# Sequence edits in a minibinder against a Burkholderiaceae DUF7696 family protein

The target was a DUF7696 family protein from Burkholderiaceae.

Target sequence: MLLKNNLDTRIAEVIRSRISEERAYFDTSSPQWREQCEAADAATRTERERGVLLSHITETRGHATAERISRNAEAYRKSAIFFLETVSKRPRGGLLTFSANC

Starting binder sequence: MSEEEEKLAEELIKLAEKYAKSERLEKLVEQMKKAVKRAPPERKARVVLLFLSRIYDILMEEVSPDKWEEVKEKLHEIKAKLLDLEASQ

Structure prediction before any mutation:
Amino acid sequence: MLLKNNLDTRIAEVIRSRISEERAYFDTSSPQWREQCEAADAATRTERERGVLLSHITETRGHATAERISRNAEAYRKSAIFFLETVSKRPRGGLLTFSANC
Amino acid sequence: MSEEEEKLAEELIKLAEKYAKSERLEKLVEQMKKAVKRAPPERKARVVLLFLSRIYDILMEEVSPDKWEEVKEKLHEIKAKLLDLEASQ
């Protein structure tokens, strides 16, 4: 229970950090950027909340839009897990306190 | 203009282009080269890590399933080196 909540929190933190930094390198005025932000938001939600959000998007904006957001949200989560798996395999002291070890 | 960070960026590009050929990847690689060149030396490793995330997304979709685990392992090696460089700054 606690470990699962911590992992979900860390996944959300990775995704939020990524989207925040991407603002410097991608066109934030584009519809594509807005859809990426929606996907990142969906990816940070619980599985139940994400399902509710995607159902609402399907009803209001169509199945094709909901599918793109769903695929991109899953990509965000898989990429975040990839980064966290690498972090989990490294010595925790070095990864937990980057600024302190520098 | 850290040589190590730029070398790792080139390794990442070479890896991605070995396993995928698409207009999407080509455009991303050009954006990455510009971003790394423009970044201050202390931020170059972080910039490469950010683009590694986008390259991961593309490769996950485009690399054949029988090669994907090999590609992930190589991405892990590049990511680990970048994290070490970032921590040393």

All structures, and the effect of every edit, were predicted computationally rather than measured.

## 1. L28F and R54N

L28F with R54N was predicted to be strongly deleterious. Binder Arg54 had formed a salt bridge with target Glu22 and lain against target Phe26, whereas Asn54 only hydrogen-bonded to target Arg18 and Glu22. Binder position 28 still touched Phe26, but binder Phe51 no longer did. Either the shorter side chain at 54 or the bulkier one at 28 could have been responsible.

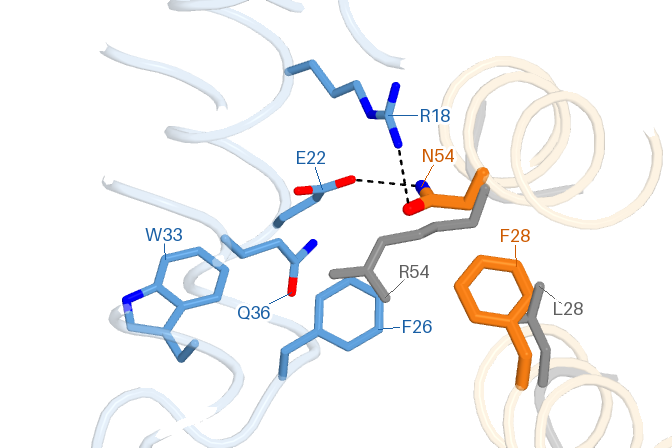
R54N and L28F near target Arg18, Glu22 and Phe26, with old side chains gray, new ones orange and target residues blue. In every panel, a dashed line is a polar contact in that particular model; the description keeps to bonds found in a majority of the models.

## 2. M32I, L52I, R54K and I55V

With M32I, L52I, R54K and I55V, predicted affinity decreased sharply. Binder Lys54 kept the arginine's partners and Ile52 settled against target Phe82, while binder Leu28 lost target Phe26. These small shifts did not explain the result. Binder positions 32 and 55 made no lasting target contact, although they may have affected the binder's own packing.

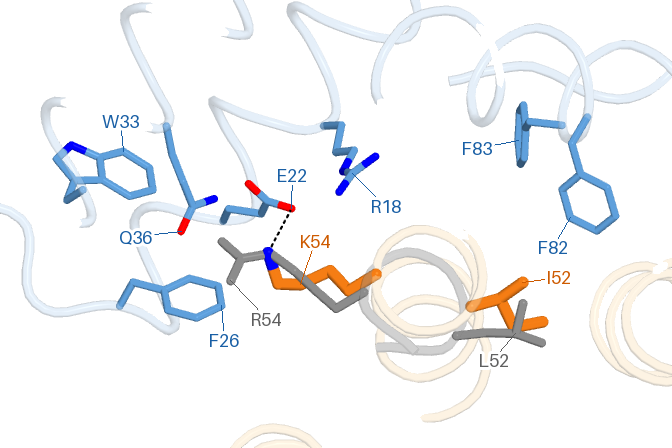
R54K and L52I with target Glu22, Phe26, Phe82 and Phe83.

## 3. Y56F

Y56F was predicted to be beneficial and entered the parent sequence. The binder ring kept its contacts with target Ser79 and Phe82 and added target Lys78. In this background, removing the hydroxyl may have let it sit closer to the lysine's hydrocarbon stem.

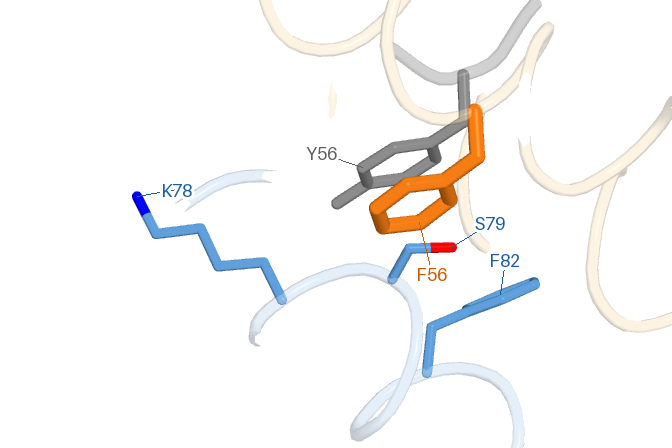
Y56F beside target Lys78, Ser79 and Phe82.

## 4. R46H, L50R, R54H and F56T

The combination of R46H, L50R, R54H and F56T was computed to be highly unfavorable. The variant could not be placed reliably on the target, so its contacts were unknown. In the parent sequence, Arg46 and Arg54 paired with target Glu21 and Glu22, while Leu50 and Phe56 supplied nonpolar packing. Replacing all four probably removed too much of the binding face of helix 3.

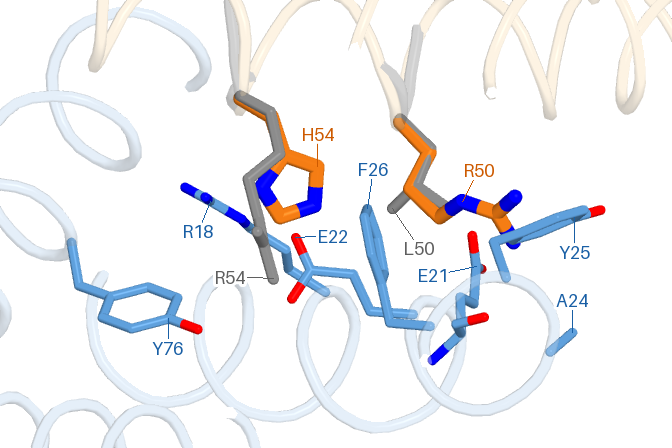
L50R and R54H, overlaid on the parent's pose, near target Arg18, Glu21, Glu22 and Tyr25.

## 5. H76R and K79A

H76R with K79A was expected to enhance affinity, and both edits were carried forward. Binder His76 had touched only target Phe82. The longer Arg76 also hydrogen-bonded to that residue's backbone and to target Thr86, and formed a salt bridge with target Glu85, despite the nearby positive charge of target Lys89. Binder Lys79 had held the Phe82 backbone and contacted target Phe82 and Phe83, whereas Ala79 merely grazed the surface. Neither edit could be credited alone.

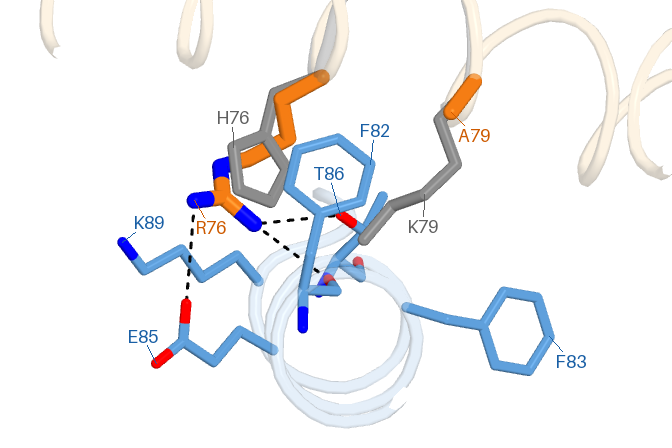
H76R and K79A with target Phe82, Glu85, Thr86 and Lys89.

## 6. S64E and A87E

S64E with A87E was predicted to be neutral, and the parent sequence was retained. Binder Glu87 formed salt bridges with target Arg90 and Arg92 where alanine had made no steady contact, and loop position 64 stayed off the interface. Exposed ion pairs compete with water, which may explain the lack of gain.

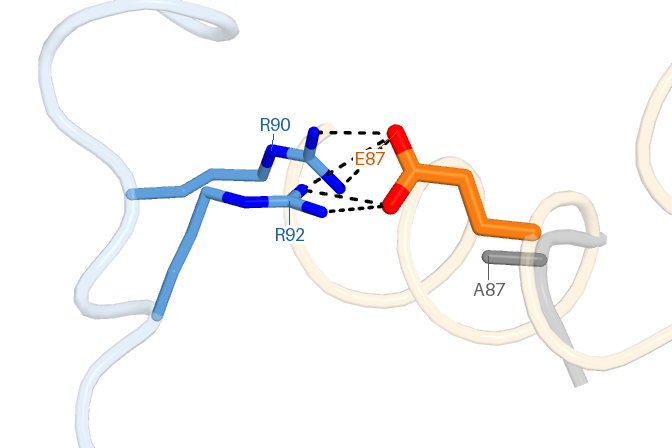
A87E with target Arg90 and Arg92.

## 7. Q31I, S53L, W68K and A87E

Together, Q31I, S53L, W68K and A87E increased predicted affinity, and this variant became the parent sequence. Binder Leu53 spanned target Arg18 and Phe82, where serine had reached only Arg18. Binder Ile31 stayed against target Phe26, Glu87 paired with target Arg90, and position 68 remained outside the interface.

Nearby, binder Leu52 gained target Phe82 and binder Asp57 hydrogen-bonded to target Ser79, while binder Met60 lost target Ala75 and Lys78. Fuller nonpolar coverage of Phe82 was a plausible cause, although no edit was isolated.

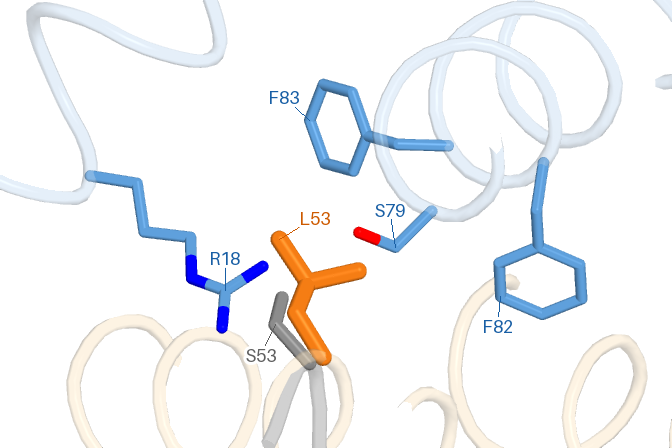
S53L among target Arg18, Ser79, Phe82 and Phe83.

## 8. R43Y, L50H, F56V and D84S

The variant carrying R43Y, L50H, F56V and D84S was strongly disfavored by the calculation. Binder positions 43 and 84 lost their salt bridges to target Glu21 and Arg90, respectively, and the smaller Val56 no longer reached target Lys78. Binder His50 still lay against target Arg18 and Glu21, but put a polar ring where leucine had been. Several of these changes may have contributed.

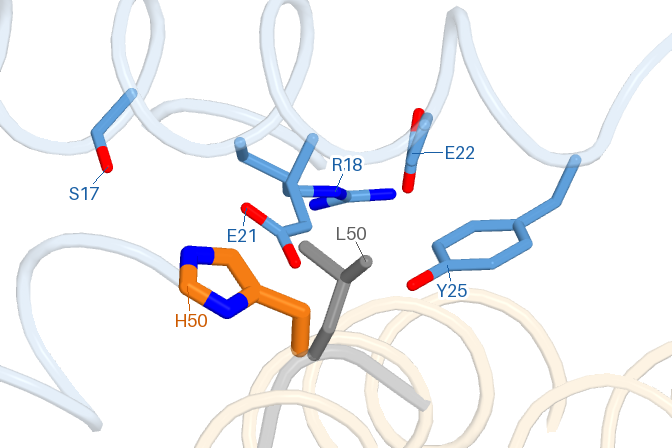
L50H near target Arg18, Glu21, Glu22 and Tyr25.

## 9. R43L

R43L left predicted affinity essentially unchanged and was not adopted. Binder Leu43 gave up the salt bridge to target Glu21 and found no new partner. That bridge therefore appeared dispensable, perhaps because binder Arg46 also paired with Glu21.

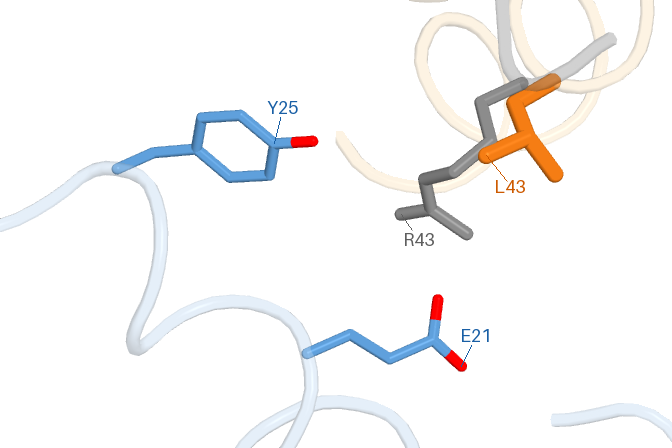
R43L with target Glu21 and Tyr25.

## 10. R76M

R76M was computed to be neutral, so arginine stayed. Binder Met76 still rested on target Phe82 and Thr86 but lacked the hydrogen bonds and the salt bridge to target Glu85, which paired with binder Lys72 instead. A long side chain may have been sufficient here, or Lys72 may have compensated.

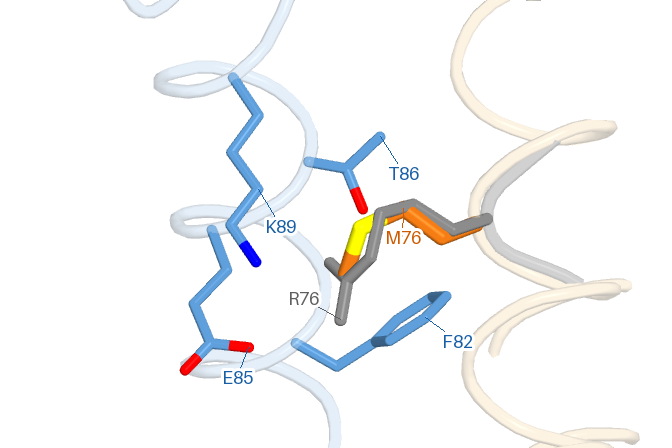
R76M beside target Phe82, Glu85, Thr86 and Lys89.

## 11. A79T and A80W

A79T with A80W was neither favored nor disfavored by the calculation, and was not kept. Binder Thr79 contacted target Phe83 and Thr86. Binder Trp80 extended from target Arg90 to Thr86, Lys89 and Pro91, and hydrogen-bonded to the Thr86 backbone. However, binder Leu52 and Lys72 both lost target Phe82, possibly offsetting these additions.

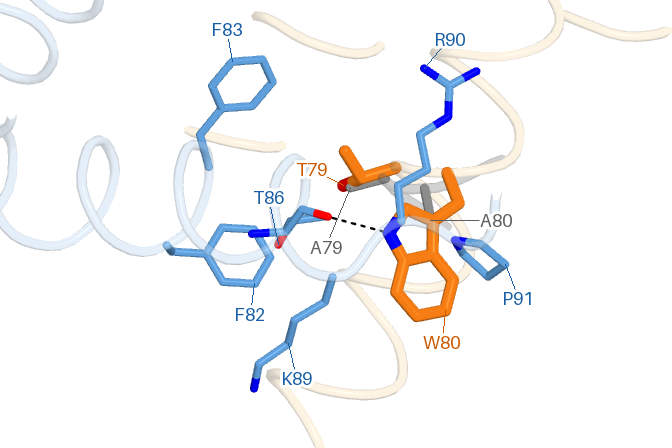
A79T and A80W with target Phe83, Thr86, Lys89, Arg90 and Pro91.

## 12. E73D

E73D was expected to have little effect on affinity and was set aside. Binder Glu73 had only brushed target Lys89, and the shorter aspartate made no lasting contact, consistent with a peripheral position.

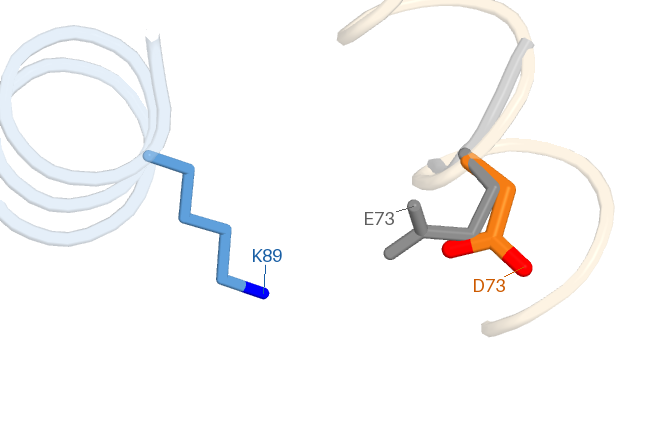
E73D near target Lys89.

## 13. L49I and L83I

With L49I and L83I, predicted affinity stayed about level, and the parent sequence stood. Binder Ile49 gained contact with target Phe83. Binder Ile83 kept target Phe83 and Arg90 while exchanging Val87 for Thr86. This patch seemed to accept either aliphatic isomer.

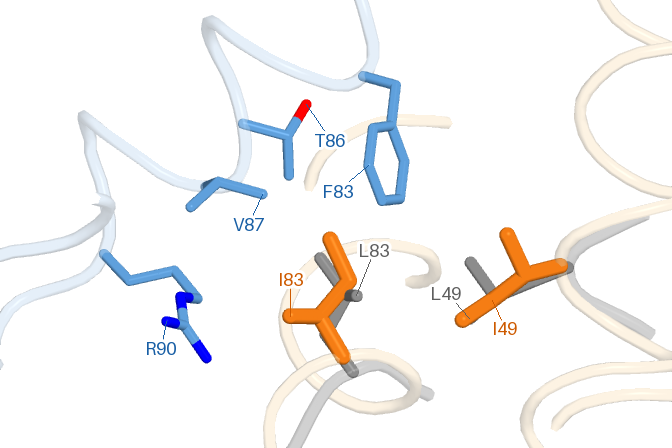
L49I and L83I with target Phe83, Thr86, Val87 and Arg90.

## 14. F56Y and A80E

F56Y with A80E was predicted to be neutral and was not carried forward. Binder Tyr56 lost target Lys78, and Glu80 only skimmed target Thr86, Lys89 and Arg90. The preference for phenylalanine in variant 3 may have depended on the surrounding sequence, or A80E may have masked it.

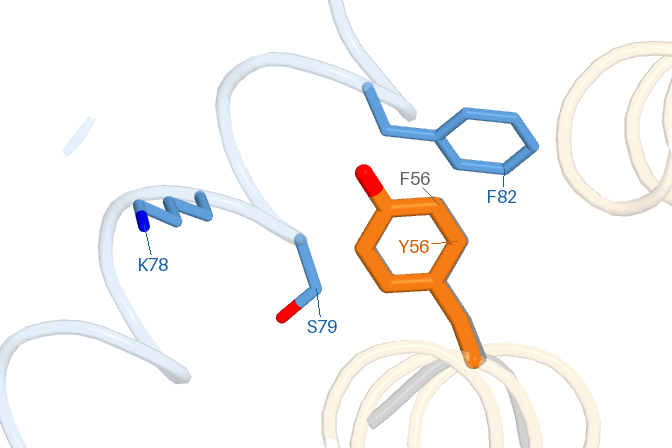
F56Y beside target Lys78, Ser79 and Phe82.

## 15. D57L and E87K

D57L with E87K was expected to reduce affinity. Binder Leu57 touched target Ala75 and Ser79 but could not replace the aspartate's salt bridge to target Arg18 or its hydrogen bond to Ser79. Binder Lys87 put a positive charge beside target Arg90 in place of an ion pair. Poorer charge matching at either site could account for the outcome.

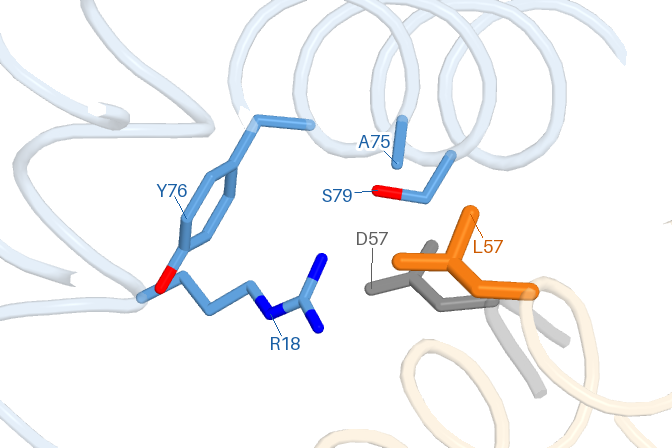
D57L with target Arg18, Ala75 and Ser79.

## 16. R43H and R54H

R43H with R54H was computed to be neutral, leaving the parent sequence in place. Binder His43 lost target Glu21. Binder His54 kept target Phe26 and held target Glu22 through a hydrogen bond instead of a salt bridge. Arginine thus appeared nonessential at 54, and loss of its charge alone was unlikely to explain variant 1.

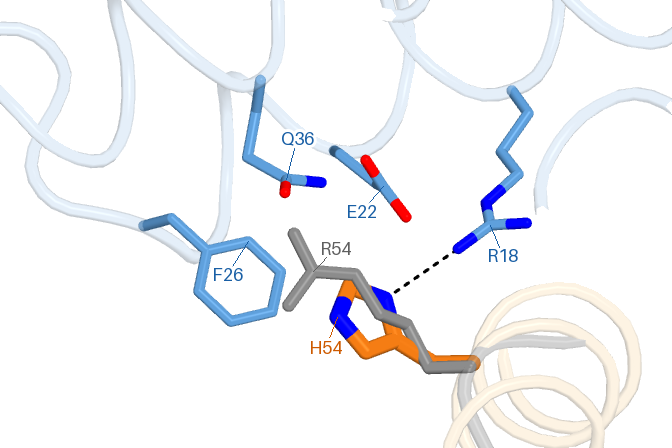
R54H near target Arg18, Glu22, Phe26 and Gln36.

## Final design and interface preferences

The best design was variant 7, which differed from the start by Q31I, S53L, Y56F, W68K, H76R, K79A and A87E and had far higher predicted affinity.

Final binder sequence: MSEEEEKLAEELIKLAEKYAKSERLEKLVEIMKKAVKRAPPERKARVVLLFLLRIFDILMEEVSPDKKEEVKEKLREIAAKLLDLEESQ

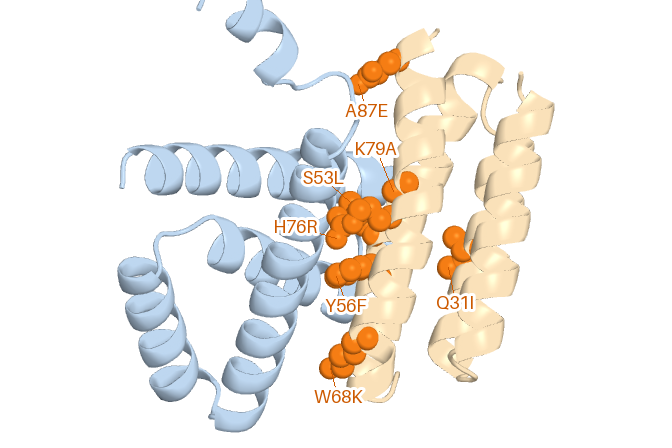
The final complex, with the target pale blue, the binder pale orange and side chains that differ from the start as orange spheres.

The predictions favored nonpolar coverage of two aromatic patches. Binder Leu28, Ile31, Ala35, Val47 and Phe51 met target Tyr25 and Phe26, while binder Leu52, Leu53, Phe56, Leu75 and Leu83 covered target Phe82 and Phe83. The better designs had leucine at binder position 50, an aromatic ring at 56, a long arginine or methionine at 76, and a small residue at 79.

Around these patches, favored designs matched the target's charges, with binder Arg46 facing Glu21, Asp57 facing Arg18, and Asp84 and Glu87 facing Arg90. Arginine or histidine at binder position 54 could engage both target Glu22 and Phe26. The salt bridge at 43 and extra bulk at 80 brought no evident predicted benefit.

The predictions disfavored variants with polar residues at 50, small residues at 56, asparagine or lysine at 54, or loss of the acids at 57, 84 and 87. Each of these came with other edits, so they remained cautions rather than isolated effects.